# Swapping side chains on a minibinder for an HxlR family regulator

The target was an HxlR family transcriptional regulator from Pseudomonadota.

Target sequence: MTRSNQISRSSCPVSCALDILGDKWTLLVVRDLIFFRKRYFGDFQNSPEKIATNILSDRLKKLEEGRILLRYRDPANARKVIYMPTEKCLDLVPPIMELLRWGAKYVPESDVHENLVQRFE

Starting binder sequence: MISEKEAERLLAILLNDKYLEILFSDAGSSRDFLFLFAALKDAPGISEETKEKVLKKLREKLNEYKFATKKEKETIDRLYNEYLEKKKQ

Folding the sequences together gives this model.
Amino acid sequence: MTRSNQISRSSCPVSCALDILGDKWTLLVVRDLIFFRKRYFGDFQNSPEKIATNILSDRLKKLEEGRILLRYRDPANARKVIYMPTEKCLDLVPPIMELLRWGAKYVPESDVHENLVQRFE
Amino acid sequence: MISEKEAERLLAILLNDKYLEILFSDAGSSRDFLFLFAALKDAPGISEETKEKVLKKLREKLNEYKFATKKEKETIDRLYNEYLEKKKQ
């Protein structure tokens, strides 16, 4: 079925989390889903990082399979699919906020959306 | 398709103020209430007990939501009444 049904590198929870989240795109998709309320595939394509369509598709599928997001048909438009966060997804807010704070503190070219910081402080 | 377990997870979110504040924190959140309501109303894999709890809570939260428009509140109330009529069968 898969390459491994068990933790392949380590039982360390940080390592396990990185096996799911540890690429350039996955947490940005989560950021967009939660903080920017992106729900349709086309919404995610408009990210400032300009994620490629094939990468976005793969990451949304991975997140759905991990039950980090739900995928269902738009009741108002049967041709469209809606992505929504799960409880598991919402539990990623604190670690994303800490990454945001770290980036703002140590990466000079970063720019913080003030509304995001205040809303989730 | 939204499953029974996923509907129960949504109910847990709606009952947890911290998660609710995260998910439903700005003007765009009204749309999410309506999307979820419509998707769950006719979902075949959810027990009636769970469906009723979730739909009732979604309606309550949208009607309490300060950014919800009059039209959005009317829409969810209409959908809820339709659900109640169908439930009688």

Every structure and binding effect described here was predicted by computer rather than measured.

## The binder's N-terminal end

The first swap was Glu6Asp, in binder helix 1, where the glutamate rested against target Leu70. By the model's reckoning, this variant was a far stronger binder than the starting design, and it became the reference on which further swaps were made. Asp6 kept the Leu70 contact and added a salt bridge to target Arg67, while binder Arg9 paired with target Glu87. The shorter side chain probably held its charge in a better place to meet Arg67.

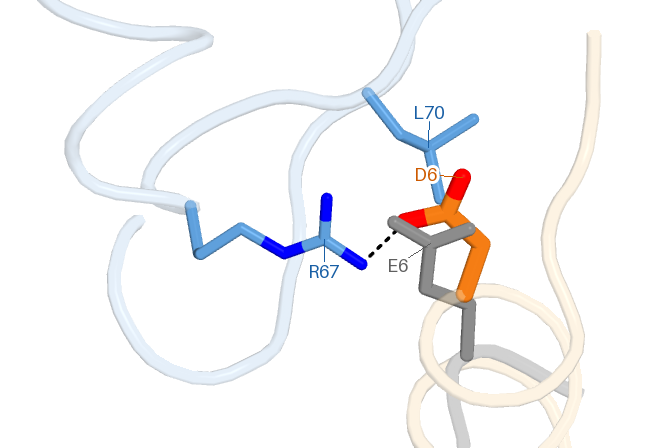
Glu6Asp beside target Arg67 and Leu70, with the old side chain gray, the new one orange and target residues blue. Each close-up shows one of several predicted models, with close polar atoms joined by dashes; some don't hold up in repeat predictions, and the text doesn't count them.

Ile2Val trimmed a loop residue that leaned on target Tyr72. One would expect this variant to bind about as tightly as the reference, which stayed in place. Valine still reached Tyr72, so the extra carbon seemed dispensable.

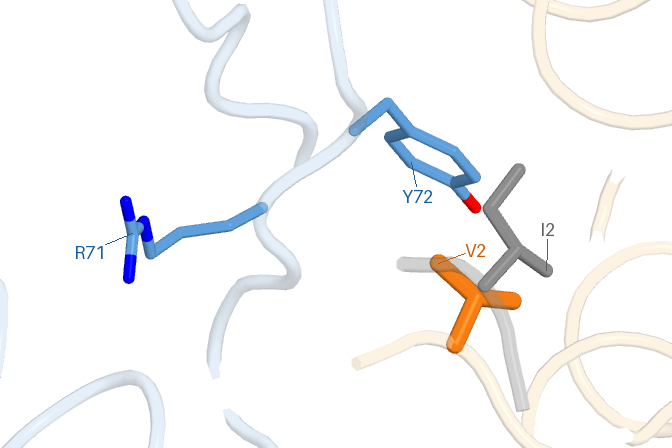
Ile2Val beside target Arg71 and Tyr72.

Asp6Ile/Ser25Glu/Asp26Ser replaced the binder's partners for target Arg67, Arg119 and Arg37, respectively. Engineered into the reference, these swaps greatly loosened predicted binding. No reliable bound arrangement emerged. Removing acids that faced arginines was a plausible cause, though no single swap could be blamed.

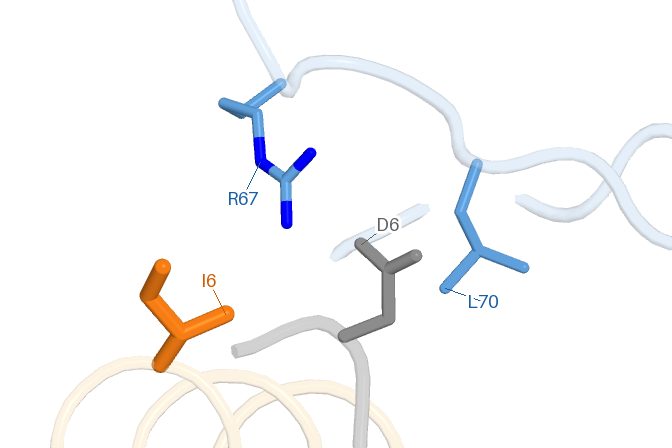
Asp6Ile overlaid on the earlier pose, with target Arg67 and Leu70.

## The helix faces and the loop before helix 3

Leu36Glu put an acid in helix 3, where leucine lay against target Tyr72. Computed affinity turned out far lower, and the model could not place the binder with confidence. A carboxylate likely made a poor substitute for a greasy side chain against that aromatic ring.

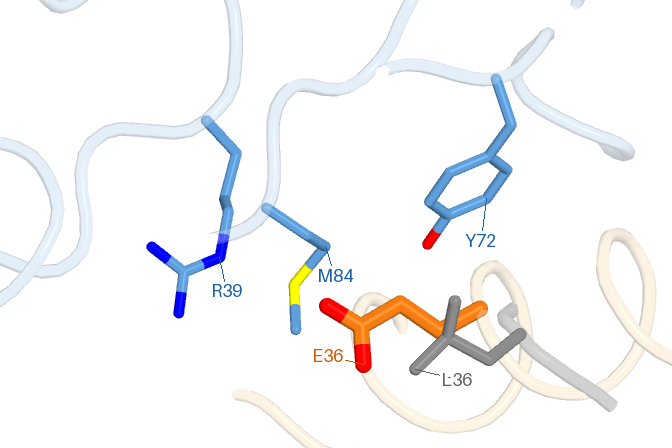
Leu36Glu overlaid on the earlier pose, with target Arg39, Tyr72 and Met84.

In helix 2, binder Tyr19 touched target Glu87 and Leu90 and hydrogen-bonded to Asp91. Swapping it, as Tyr19Arg, tended to worsen predicted binding. Arginine kept both neighbors and formed a salt bridge with Asp91, but a flexible charged chain apparently suited this spot less well than a rigid ring.

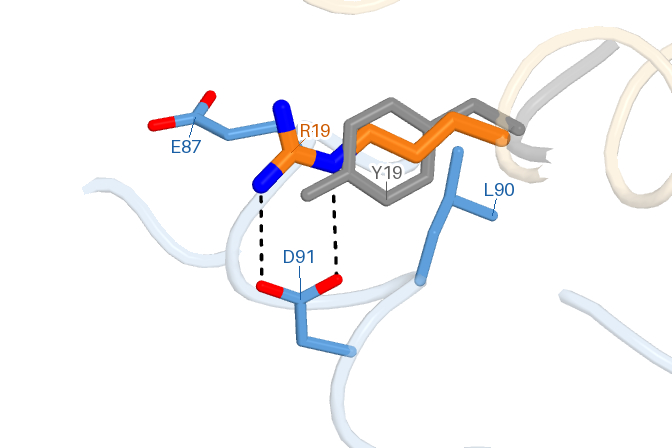
Tyr19Arg with target Glu87, Leu90 and Asp91.

Ile13His changed a helix 1 residue nestled against target Thr86, Glu87 and Leu90. The model judged this variant a far weaker binder than the reference and found no convincing complex. The polar ring probably fitted badly where a branched hydrocarbon had covered Leu90.

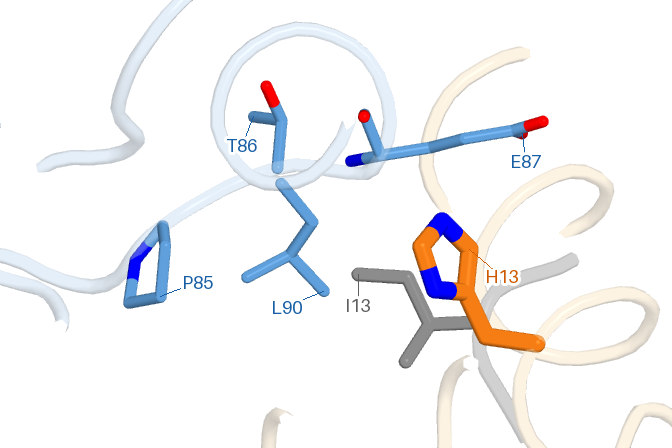
Ile13His with target Pro85, Thr86, Glu87 and Leu90.

Arg31Glu reversed the charge of a helix 3 residue that only grazed target Tyr40. This variant would be expected to bind more weakly than the reference. Glu31 made no lasting contact with the target, and the contacts did not explain the decline.

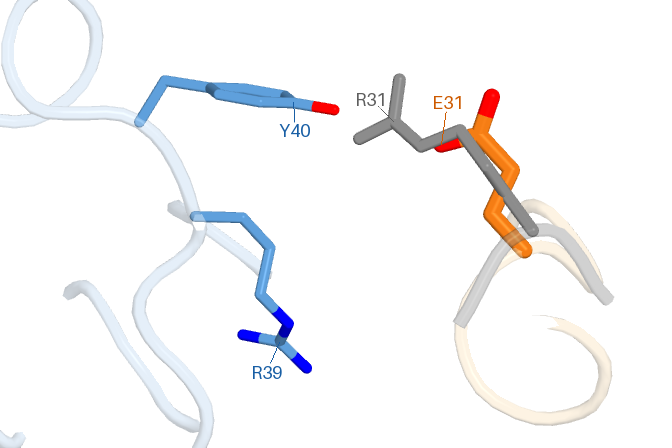
Arg31Glu near target Arg39 and Tyr40.

Asp6Arg reversed another charge, at the aspartate touching target Arg67 and Leu70. Built into the reference, it sharply loosened modelled binding and left the binder's placement uncertain. The likely reason was that attraction to Arg67 had become repulsion.

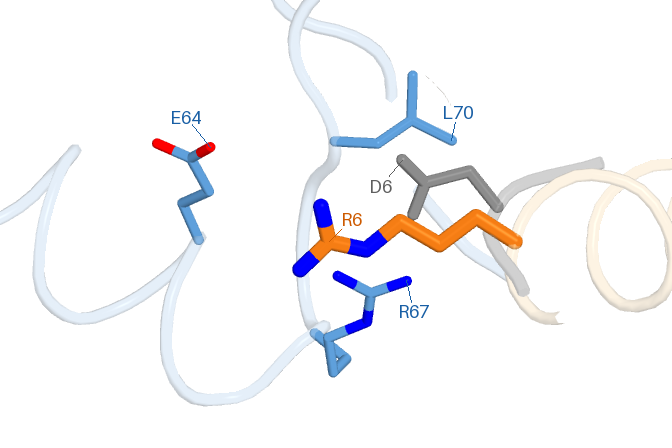
Asp6Arg overlaid on the earlier pose, with target Glu64, Arg67 and Leu70.

Gly28Trp added bulk to the loop before helix 3, where glycine just brushed target Arg37. Predicted affinity came out far lower. Tryptophan settled onto target Met84 and Pro85, while binder Leu23 lost both. The large ring may have shifted the binder, or the loop may have needed glycine's flexibility.

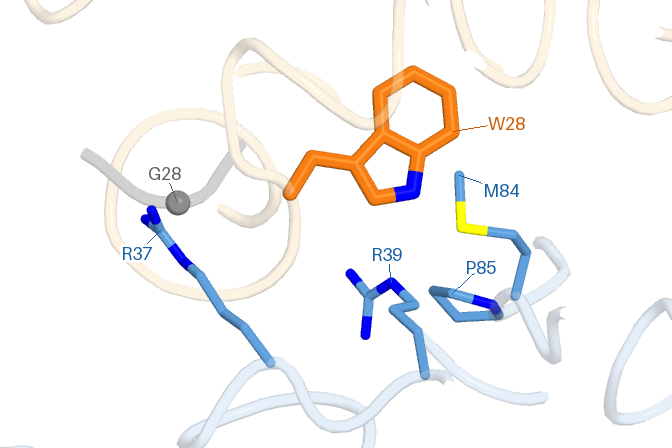
Gly28Trp with target Arg37, Arg39, Met84 and Pro85, the old binder overlaid on the new pose.

Next came Ala39Asn, at a helix 3 alanine sitting against target Tyr72. It tended to worsen computed binding. Asparagine kept that contact and hydrogen-bonded to the backbone of target Arg73, but binder Phe35 came away from Tyr72. The new bond seemingly did not repay the disturbed packing.

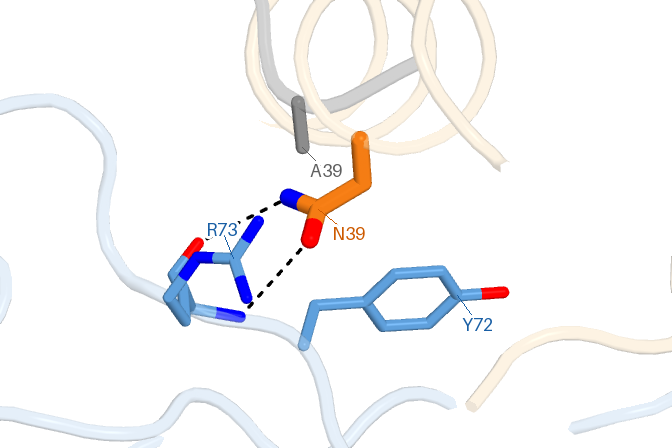
Ala39Asn with target Tyr72 and Arg73.

Ser29Glu/Phe35Lys/Ala39Leu reworked helix 3. Serine had hydrogen-bonded to target Arg37, phenylalanine had covered target Tyr72, Pro75 and Ile82, and alanine had touched Tyr72. By the model's estimate, the variant was a far weaker binder, with no dependable bound structure. A charge on a nonpolar patch, crowding at Tyr72 or the loss of serine's bond could each have contributed.

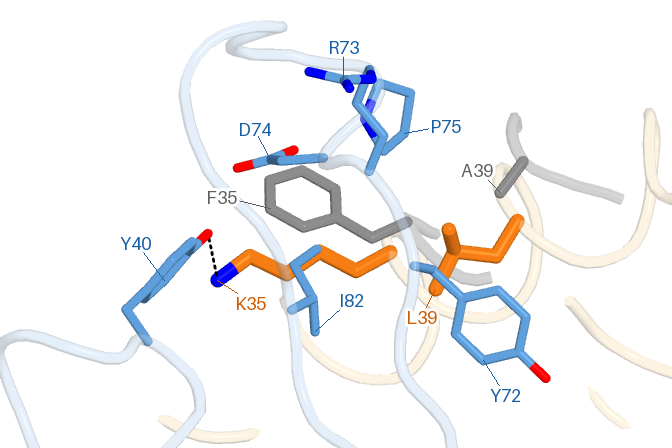
Phe35Lys and Ala39Leu with target Tyr72, Pro75 and Ile82.

## Around target Arg37 and Met84

Leu23Gln/Asp32Gly/Phe35Met altered that same phenylalanine and two binder residues touching target Met84. Leu23 had also contacted target Pro85, and Asp32 had formed salt bridges with target Arg37 and Arg39. One would expect this variant to bind far more weakly than the reference. Its position on the target was unresolved. Glycine removed a charge and may have destabilized helix 3, but its effect could not be separated from the others.

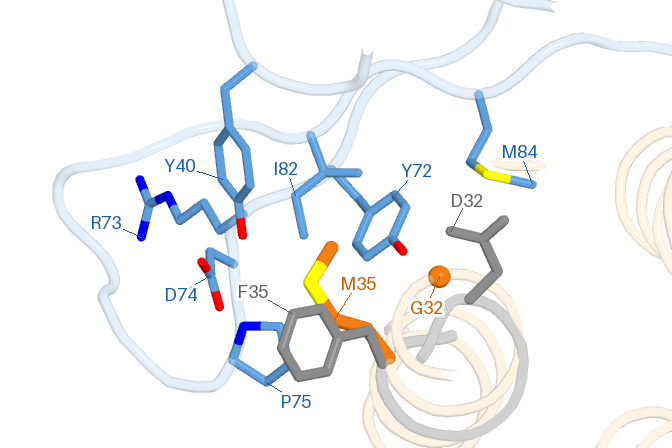
Phe35Met and Asp32Gly overlaid on the earlier pose, with target Tyr72, Pro75, Ile82 and Met84.

Leu23Ala, made alone, shortened the helix 2 leucine lying on target Met84 and Pro85. It roughly preserved predicted binding and was not carried forward. Alanine lost those contacts but kept a backbone hydrogen bond to target Arg37. Binder Phe24 now reached Met84, perhaps making up the difference.

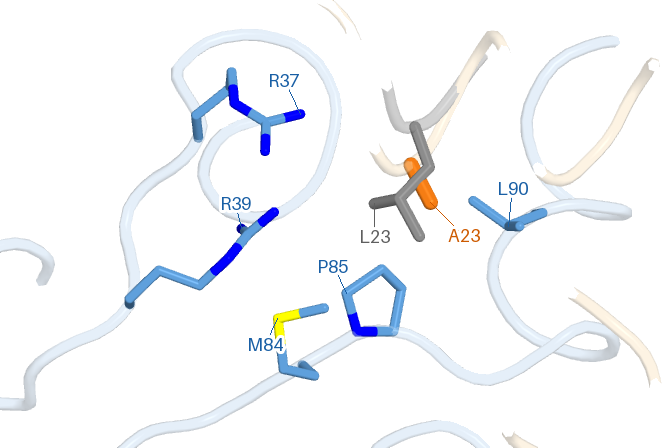
Leu23Ala with target Arg37, Met84, Pro85 and Leu90.

Asp26Glu lengthened the loop acid that paired with target Arg37. Modelled affinity turned out lower. Glu26 found no stable partner, binder Asp32 also lost its bridge to Arg37, and binder Ser25 lost its hydrogen bond to target Arg119. With the charge unchanged, side-chain length was the likely problem.

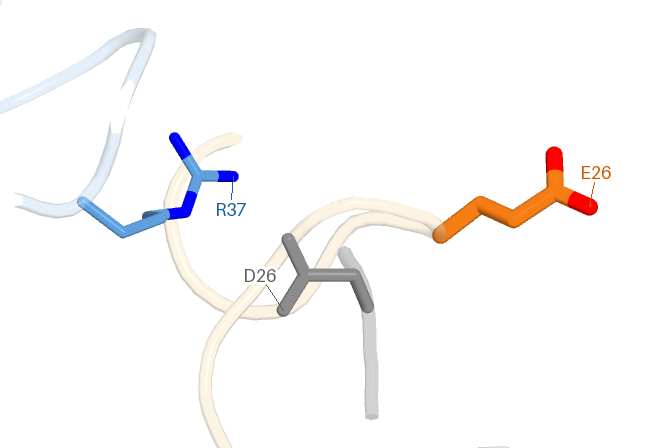
Asp26Glu beside target Arg37.

Then came Asp26Thr/Leu36Met/Ala39Lys, replacing that acid and two binder residues that rested on target Tyr72. The combination tended to worsen predicted binding. Thr26 lay against target Ile34, Phe35 and Phe120 and made a backbone hydrogen bond to Arg37. Met36 moved to target Met84, and Lys39 stayed on Tyr72. The missing salt bridge may have outweighed the new packing, although none of these swaps was tested alone.

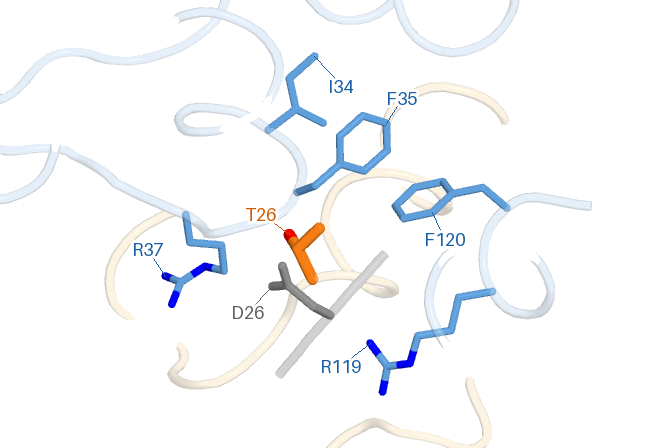
Asp26Thr with target Ile34, Phe35, Arg37, Arg119 and Phe120, the old binder overlaid on the new pose.

## Facing target Arg67, Arg119 and Arg39

Arg9Thr replaced a helix 1 arginine that formed a salt bridge with target Glu87 and touched Thr86, close to the target's Arg67 and Lys88. The model rated this variant a stronger binder, and it became the reference. Threonine kept the Thr86 contact and hydrogen-bonded to Arg67. That bond and relief from the neighboring positive charges probably outweighed the lost bridge.

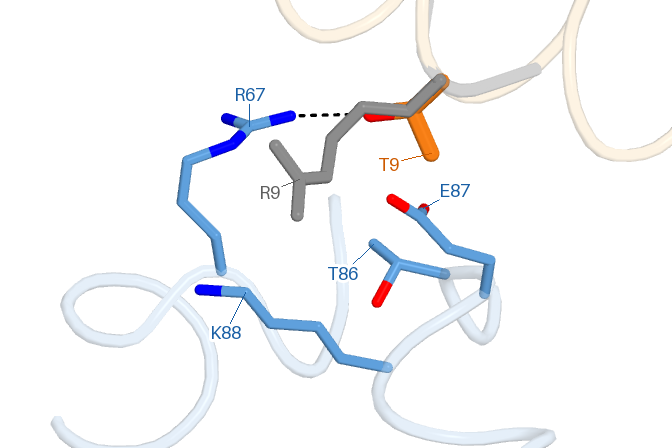
Arg9Thr with target Arg67, Thr86, Glu87 and Lys88.

Ser25Gly/Phe35Asn/Asn63Leu changed the serine bonded to target Arg119, the phenylalanine on target Tyr72, Pro75 and Ile82, and a helix 4 residue with no persistent target contact. This variant would be expected to bind more tightly, and it became the reference in turn. Asn35 kept the ring's partners, Gly25 only skimmed Arg119, and Leu63 stayed out of the interface. Binder Asp26 gained a salt bridge to Arg119, which may have helped, but no individual swap could be credited.

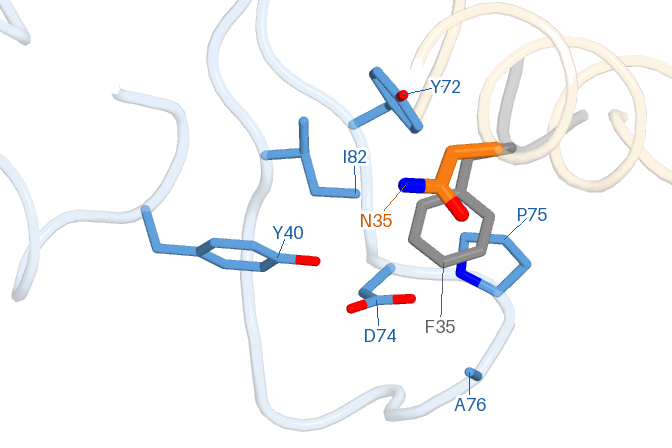
Phe35Asn with target Tyr72, Pro75 and Ile82.

Ile2Val/Phe24Trp/Asp32Met changed the isoleucine on target Tyr72, a phenylalanine with no regular target partner, and the aspartate that bridged to target Arg39 and touched Met84. Introduced into the reference, the swaps greatly loosened predicted binding, leaving no trustworthy complex. Since Ile2Val had been neutral earlier, the lost acid or the bulky tryptophan was the likelier cause.

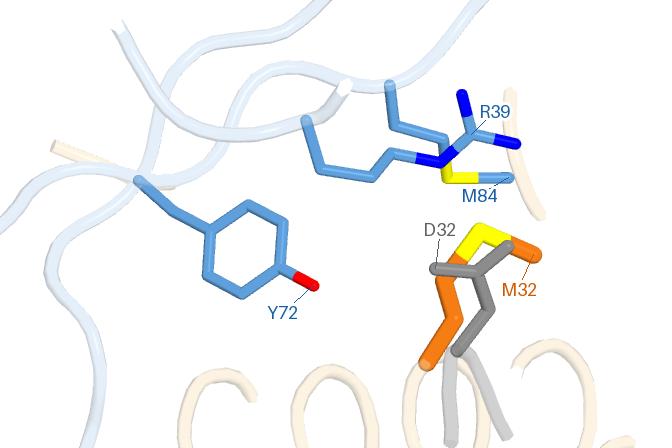
Asp32Met with target Arg39, Tyr72 and Met84.

## The whole interface

The best design carried Glu6Asp/Arg9Thr/Ser25Gly/Phe35Asn/Asn63Leu. It was predicted to bind far better than the starting design, with a confidently modelled interface.

Final binder sequence: MISEKDAETLLAILLNDKYLEILFGDAGSSRDFLNLFAALKDAPGISEETKEKVLKKLREKLLEYKFATKKEKETIDRLYNEYLEKKKQ

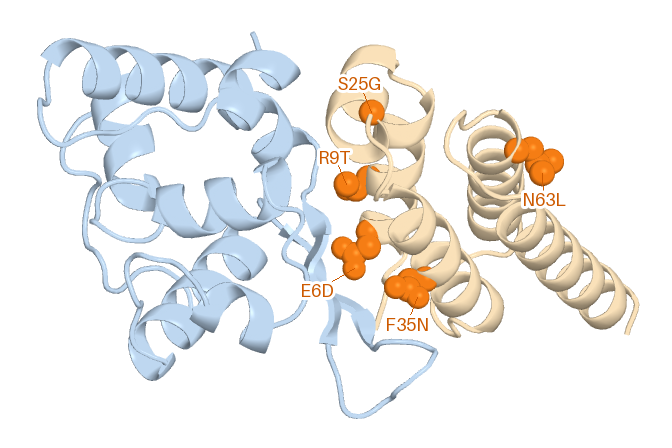
The final complex, with the target pale blue, the binder pale orange and side chains that differ from the start as orange spheres.

The predictions favored short acids facing the target's arginines: binder Asp6 at Arg67, and Asp26 at Arg37 and Arg119. Aspartate beat glutamate at both positions. Binder Asp32, facing target Arg39, also looked worth keeping, though it was only changed alongside other residues. At binder position 9, small, neutral threonine was preferred to arginine.

For packing, they favored binder Ile13 and Tyr19 around target Leu90, and nonpolar Leu36 and small Ala39 against target Tyr72. There was more freedom at binder position 2, which accepted valine, at 23, which accepted alanine, and at 35, which took asparagine as part of a combination.

The changes to avoid, according to the predictions, were positive charge near target Arg67, polar or charged replacements at binder positions 13, 19, 36 and 39, a bulky ring in place of Gly28, and an acid at position 31.